Tuning a nanobody against a bacterial response regulator

The target is a response regulator transcription factor from the Terrabacteria group, possibly a single domain of it: MKLAAVVADLMMYSRIEAVASAAGAGLVRVDTPAELPPPGELDLVLIDWSARHPDWAKAIRGWLGSNTSARVIMFGQHTDLVAHREARAAGLGPMVARSKLISDLARLID

The starting binder is a nanobody of 113 residues: QVQLVESGGGLVQPGRSLRLSCAASGYTHPIVYMAWYRQAPGKQRELVASIDFTDDTDYADSVKGRFTISRDNGKNTVYLQMNSLKPEDTAVYYCNVQNNNYWGQGTQVTVSS

Computed backbone of the complex, before any changes:
Amino acid sequence: MKLAAVVADLMMYSRIEAVASAAGAGLVRVDTPAELPPPGELDLVLIDWSARHPDWAKAIRGWLGSNTSARVIMFGQHTDLVAHREARAAGLGPMVARSKLISDLARLID
Amino acid sequence: QVQLVESGGGLVQPGRSLRLSCAASGYTHPIVYMAWYRQAPGKQRELVASIDFTDDTDYADSVKGRFTISRDNGKNTVYLQMNSLKPEDTAVYYCNVQNNNYWGQGTQVTVSS
């Protein structure tokens, strides 16, 4: 199991890293979607949607292409209605609350 | 090998119902997002309904209150219950996983008198 996290917030990264380490999963951290490894090398990508730049939606969709193995989950503040609306409009899959991501992450790595 | 198989389409009269199924096979890990899209002749493919791993759902305005997306617990199967069908619902319906550019053949829904 190989994960990538597009996250600059070190506290959030530390929480993701703790879960990944406990599950024996590999984890890489990048600052932007442009730095992601090829999708065929990954099983799950976690994206801090609160840090998004306007070009991220296109970059993530282009990176994913027709790959069927990499899963994408965006996370952010559950109260950020603009971020939720923009994630839906971008068609990138779910944007979930940070706490929900952490509570479910071990199950998703399984 | 990953496969997406849509089924349940057909020819029905306005006001009737259909239930579409999508079987997703060959995935080795839990699917986190599934969606139904549709494409009418000469139009762009459009999102109809989506469901994520927390069971949060979303719908196009044109189908709210008439269509319901659901998934089978423990299986990678998603359903679209389509009630009160209208001629403007006529399209090929596709399921999609993770909103990638990997598509099956779809299932035709035709609503006509």

Numbering runs sequentially along each chain, not by an antibody scheme. Every structure and effect described here comes from computational prediction, not measurement.

The site spans target strand residues Arg71, Ile73 and Val96, the loops around Thr68 and Gly91 to Pro94, and helical residues including Arg88 and Leu108. The binder's CDR1 lies against Arg71, CDR2 reaches from Arg88 to Leu108, and CDR3 meets both loops. Each variant carries one swap and is compared with the reference, the best design so far, which is initially the starting binder.

The p.Tyr27Leu variant is predicted to reduce binding relative to the reference. In CDR1, Tyr27 packs on target Thr68, whereas leucine finds no steady partner, and binder Val2 also leaves Thr68. New contacts near target Leu108 apparently do not compensate.

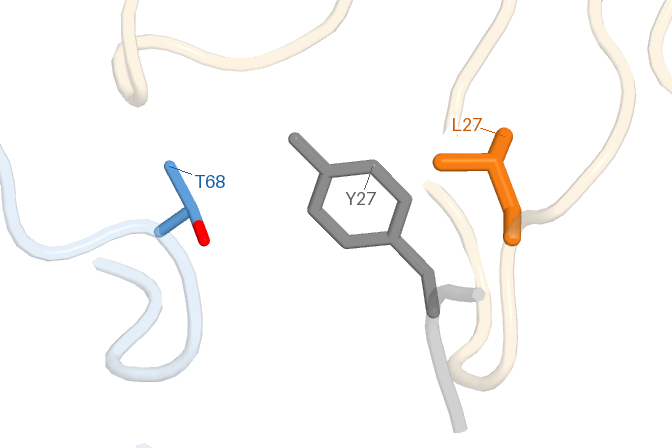
The p.Tyr27Leu swap beside target Thr68, with the old side chain gray, the new one orange and target residues blue. Throughout, dashed lines are the polar contacts of just the one model drawn; the text counts only contacts that most of the models share.

The p.Tyr27Val variant's affinity is estimated to be lower than that of the reference. The shorter valine also has no lasting target contact. The binder shifts, gaining packing on target Leu108 while its Val2, His29 and Gln98 lose contacts.

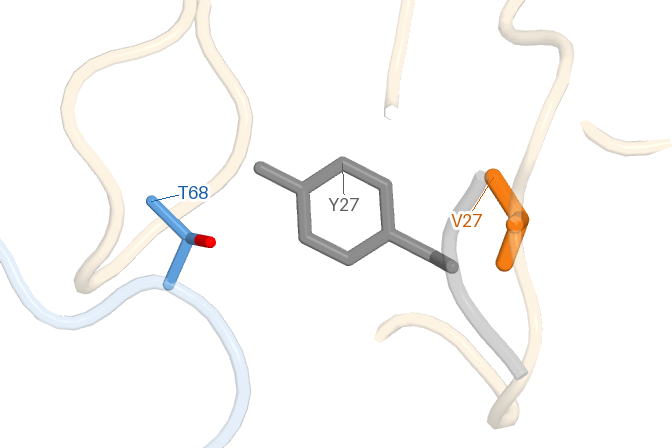
The p.Tyr27Val swap beside target Thr68.

For the p.Tyr27Gln variant, the predicted strength of binding shrinks. Glutamine only grazes target Thr68 and Arg71. Since aliphatic and polar replacements both fall short, the broad ring probably covers Thr68 best in this pose. Tyr27 stays.

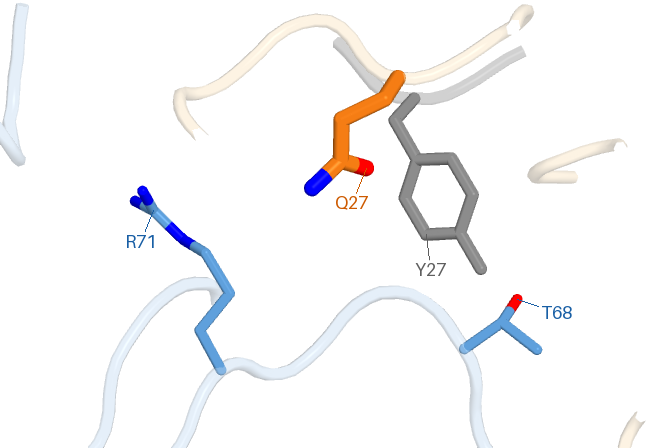
The p.Tyr27Gln swap with target Thr68 and Arg71.

Introduced into the reference, p.Tyr33Gln produces a predicted gain in binding. Both side chains at this CDR1 position pack on target Gly93 and Pro94, so the visible differences lie elsewhere. Binder Val32 gains target Pro94, framework Leu47 reaches target Arg88, and binder Phe53 forms a backbone hydrogen bond to target Arg107, while Asn100 and Asn101 in CDR3 lose their hold on the target's Leu64 to Asn67 stretch. The slimmer glutamine may let the binder settle differently. This variant becomes the reference.

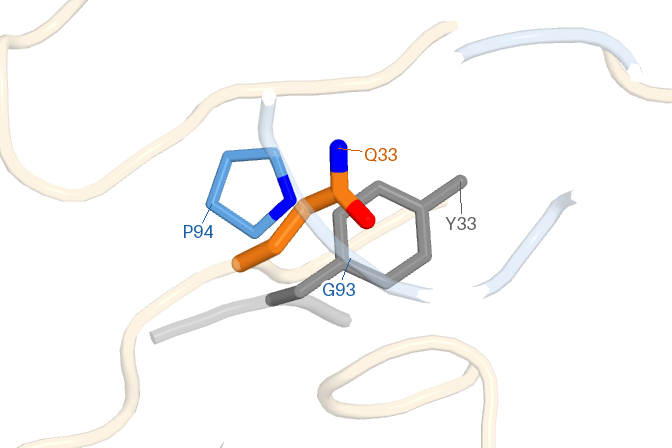
The p.Tyr33Gln swap with target Gly93 and Pro94.

For the binder carrying p.Asn99Gly, the modelled association is strongly disfavored relative to the reference. In CDR3, Asn99 packs on target Gly91 and Leu92, and its backbone hydrogen-bonds to target Arg61. Glycine loses that bond and hardly meets the loop. The pose shifts, loosening several CDR1 contacts, and new hydrogen bonds to target Lys100 and Val72 seem insufficient to offset this.

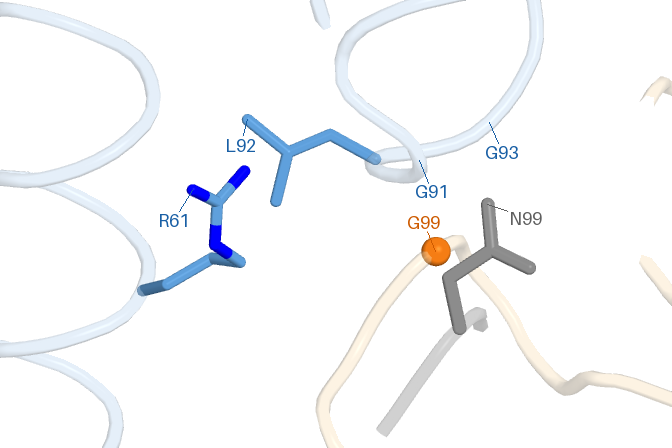
The p.Asn99Gly swap with target Arg61, Gly91, Leu92 and Gly93.

Predicted binding after p.Phe53Lys deteriorates sharply. In CDR2, Phe53 rests on a mostly nonpolar target patch formed by Ile73, Pro94, Val96 and Leu108, with Asp104 alongside. With lysine, no reliable pose emerges. A flexible, charged chain is presumably a poor substitute for a ring on this greasy surface.

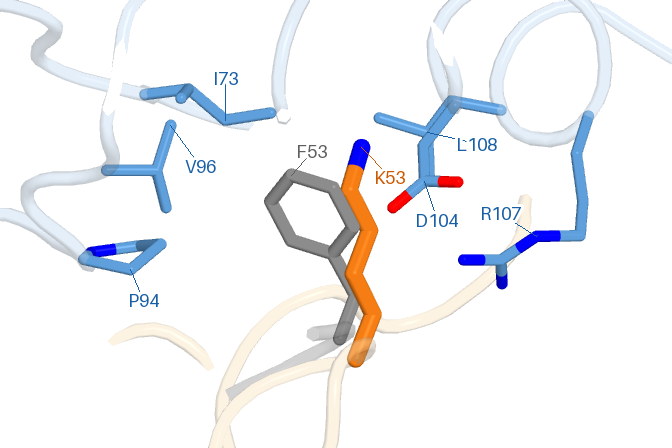
The p.Phe53Lys variant laid onto the reference pose, with target Ile73, Pro94, Val96, Asp104, Arg107 and Leu108.

What p.Asp52Leu is expected to do to binding is reduce it. Asp52 in CDR2 packs on target Pro94, and leucine keeps that contact and adds target Val96. However, binder Val2, Gln33 and Asn99 each lose a contact, so the extra nonpolar bulk may disturb the wider fit.

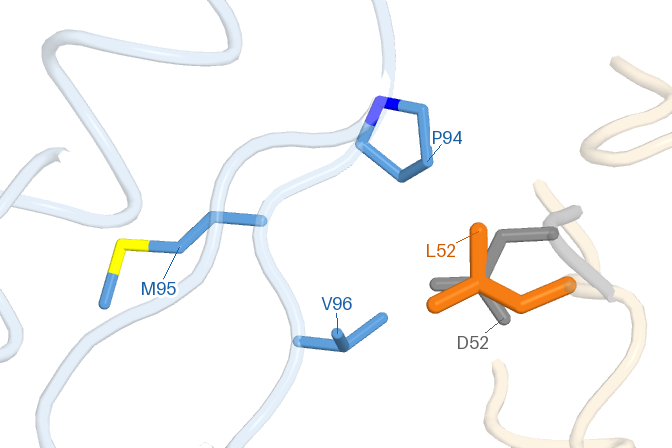
The p.Asp52Leu swap with target Pro94, Met95 and Val96.

The p.Tyr102Leu variant's affinity is estimated to fall below that of the reference. Tyr102 in CDR3 packs on target Thr68, but leucine makes no persistent contact. Binder Val2 and Val32 also lose packing, although Asn101 gains a hydrogen bond to target Gly65. As at position 27, a ring seems to reach Thr68 better than leucine does.

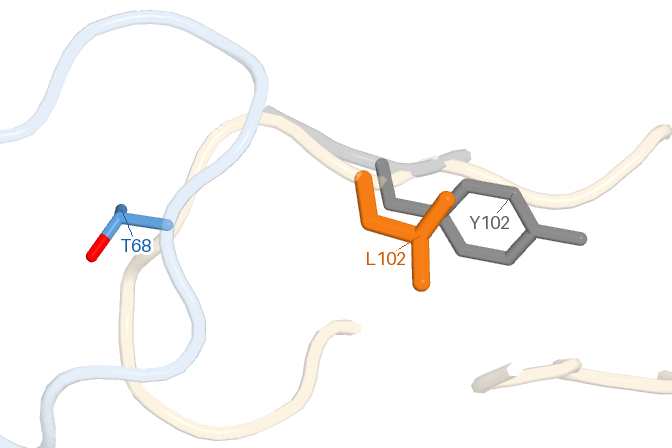
The p.Tyr102Leu swap beside target Thr68.

For the p.Phe53Arg variant, the computed strength of binding shrinks greatly. As with lysine, no dependable pose replaces the one in which Phe53 covers the nonpolar patch. Arginine could in principle pair with target Asp104, but the cost of burying charge, with target Arg107 nearby, probably prevails.

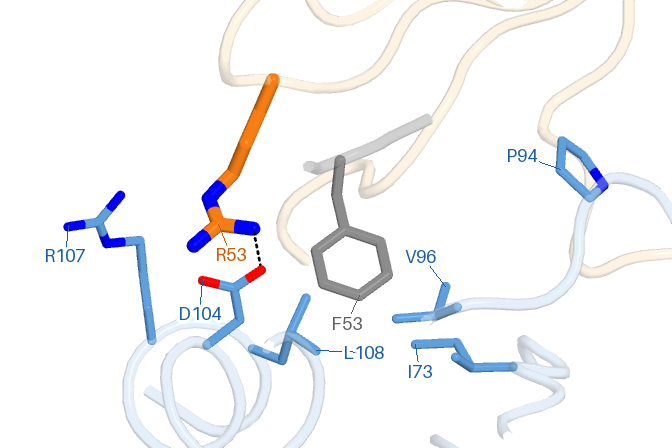
The p.Phe53Arg swap with target Ile73, Pro94, Val96, Asp104, Arg107 and Leu108.

Introduced into the reference, p.Asn99Ser produces a large predicted loss in binding. Serine keeps the packing on target Leu92 but loses Gly91 and the backbone bond to Arg61, and binder Val2 and Gln33 shed contacts too. In this reference, a smaller residue appears unable to hold CDR3 against the loop.

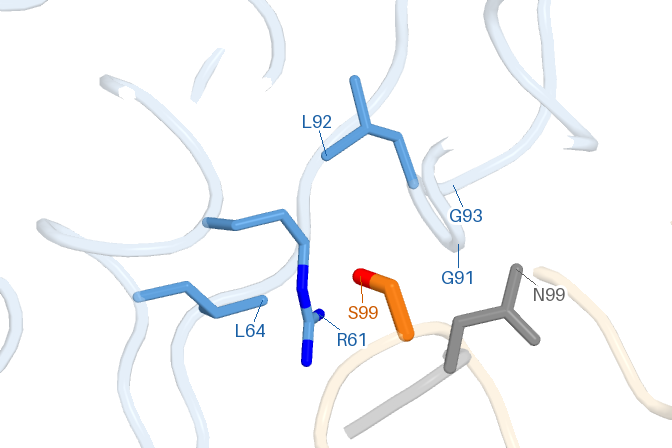
The p.Asn99Ser swap with target Arg61, Leu64, Gly91, Leu92 and Gly93.

With p.Asp58Arg, the modelled association is heavily disfavored. Asp58 in CDR2 packs on target Arg88 and forms a salt bridge with it. Arginine still packs there but brings two positive charges together. Repulsion is a likely cause, and binder Val2 and Gln33 again lose contacts.

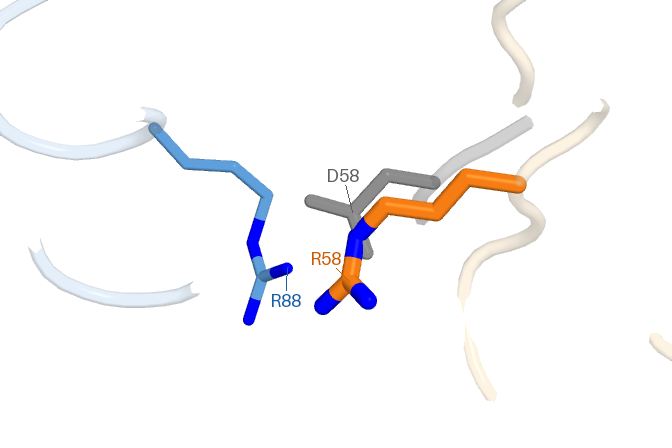
The p.Asp58Arg swap beside target Arg88.

Binding after p.Asn99Asp is predicted to deteriorate severely. The binder has no convincing pose, so no new contacts can be read. Aspartate resembles asparagine in shape, which suggests that its charge is poorly tolerated beside the backbone carbonyls of target Gly91 and Leu92.

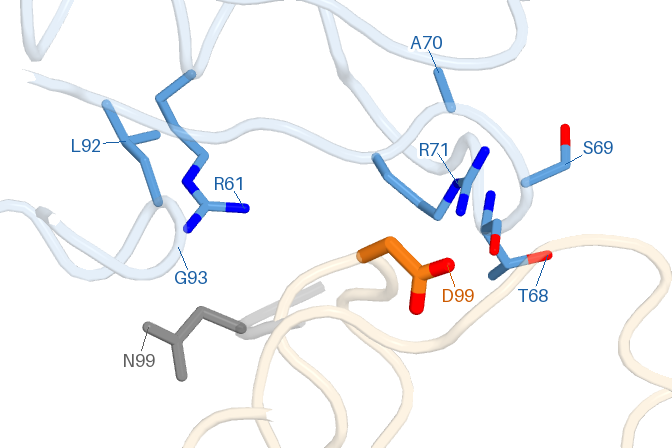
The p.Asn99Asp variant laid onto the reference pose, with target Arg61, Thr68 to Arg71, Leu92 and Gly93.

The p.Asn100Ile variant is predicted to reduce binding greatly. Asn100 in CDR3 only brushes target Arg61, Asn67 and Thr68, and isoleucine is similarly distant from Arg61 and Leu64. These light contacts do not explain the loss. The effect may be indirect, since binder Pro30 and Val32 both let go of target Arg71 even as new packing appears around Pro94.

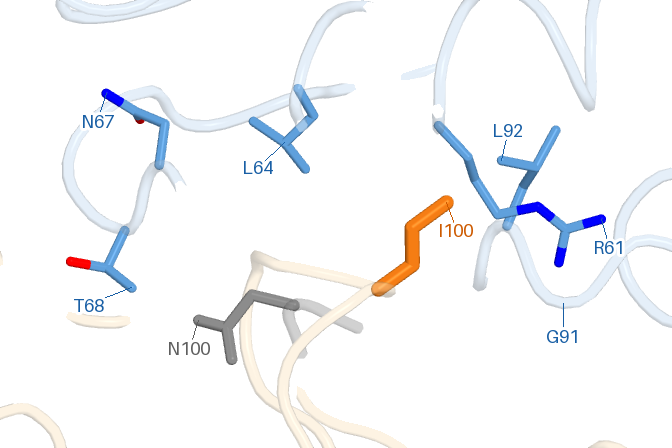
The p.Asn100Ile swap with target Arg61, Leu64, Asn67, Thr68, Gly91 and Leu92.

The p.Asp58Tyr variant's affinity is estimated to be higher than that of the reference. Tyrosine gives up the salt bridge but still packs on target Arg88, while binder Leu47 loses its contact there. An aromatic face can lie favorably against arginine's flat, charged group, which may be why tyrosine suits a place where a second arginine does not. This variant becomes the reference, carrying Gln33 and Tyr58.

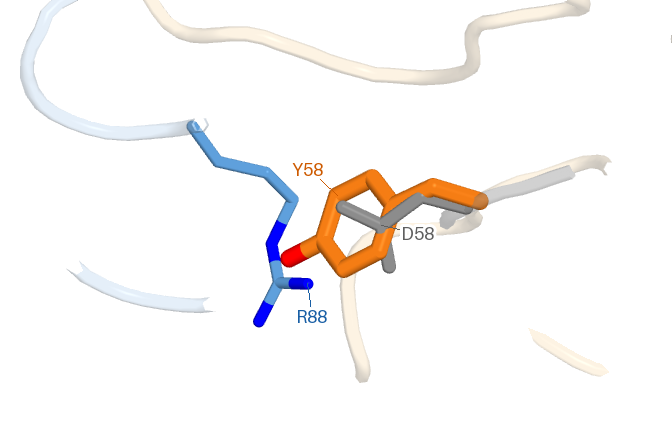
The p.Asp58Tyr swap beside target Arg88.

For the p.Asn99Tyr variant, the expected strength of binding shrinks. In the new reference, Asn99 hydrogen-bonds to target Arg61 and the Gly91 backbone, and packs along Gly91 to Gly93. Tyrosine retains the packing but neither bond, suggesting that hydrogen bonding matters more here than bulk.

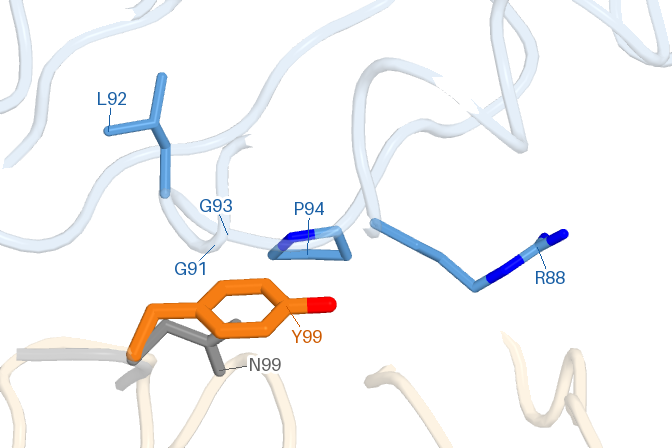
The p.Asn99Tyr swap with target Arg88 and Gly91 to Pro94.

Introduced into the current reference, p.Asn99Gly produces a predicted gain in binding. Glycine gives up asparagine's packing but keeps the bond to target Arg61, and it pairs backbone to backbone with target Gly91 and Leu92. Binder Leu47 regains target Arg88, while Tyr102 leaves Thr68. The same swap fared much worse earlier, and the two backgrounds differ only at position 58. Tyr58 may support a pose in which the bare backbone can approach the loop closely. This variant becomes the reference.

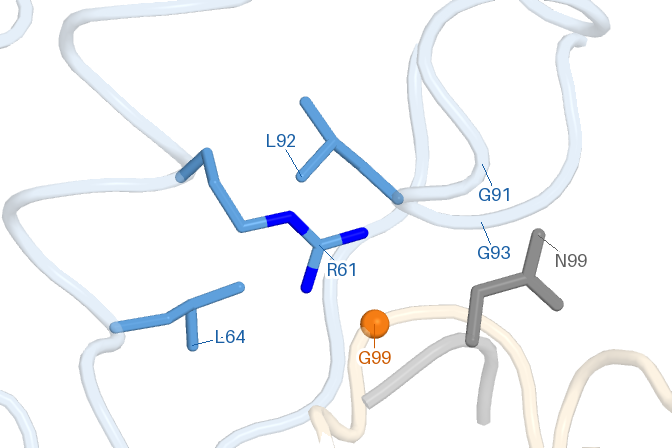
The p.Asn99Gly swap with target Arg61, Leu64, Gly91, Leu92 and Gly93.

For the binder carrying p.Gln33Tyr, the modelled association is strongly disfavored relative to the reference. Gln33 packs on target Pro94 alone, whereas the restored tyrosine also touches Leu92 and Gly93. Yet binder Val32 and Phe53 lose target Pro94, and Leu47 loses Arg88. This partly undoes the changes seen with p.Tyr33Gln and suggests that the ring keeps other binder residues from seating well.

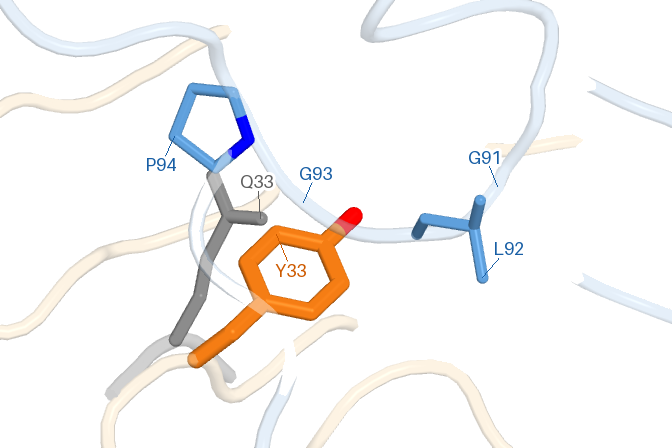
The p.Gln33Tyr swap with target Gly91 to Pro94.

The best design overall combines p.Tyr33Gln, p.Asp58Tyr and p.Asn99Gly. Its interface is modelled with confidence, and it is predicted to bind far better than the starting binder: QVQLVESGGGLVQPGRSLRLSCAASGYTHPIVQMAWYRQAPGKQRELVASIDFTDDTYYADSVKGRFTISRDNGKNTVYLQMNSLKPEDTAVYYCNVQGNNYWGQGTQVTVSS

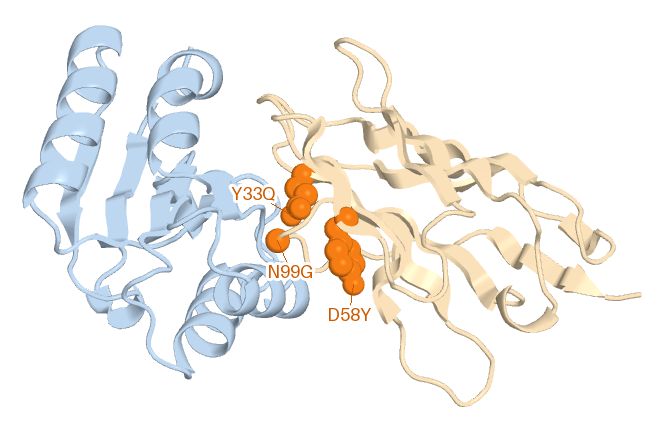
The final complex, with the target pale blue, the binder pale orange and the side chains that differ from the start as orange spheres.

For this target, the predictions favor a nonpolar ring at binder position 53, covering target Ile73, Pro94, Val96 and Leu108, and tyrosine at 58 against target Arg88. They favor glutamine over tyrosine at 33, beside target Pro94. At 99 they favor hydrogen bonds to target Arg61 and the Gly91 to Leu92 backbone, best supplied by glycine, but only with Tyr58 present. Binder His29, Pro30 and Val32 hold target Arg71 in the final model, though no swap tests them.

The predictions also favor keeping binder Asp52, Asn100, Tyr27 and Tyr102, although neither tyrosine makes a steady contact in the final pose. They disfavor positive charge at 53 or 58, and aspartate, serine or tyrosine at 99 in the backgrounds tried. Added bulk that gains local contacts while loosening others, as at 33 and 52, is also predicted to weaken binding.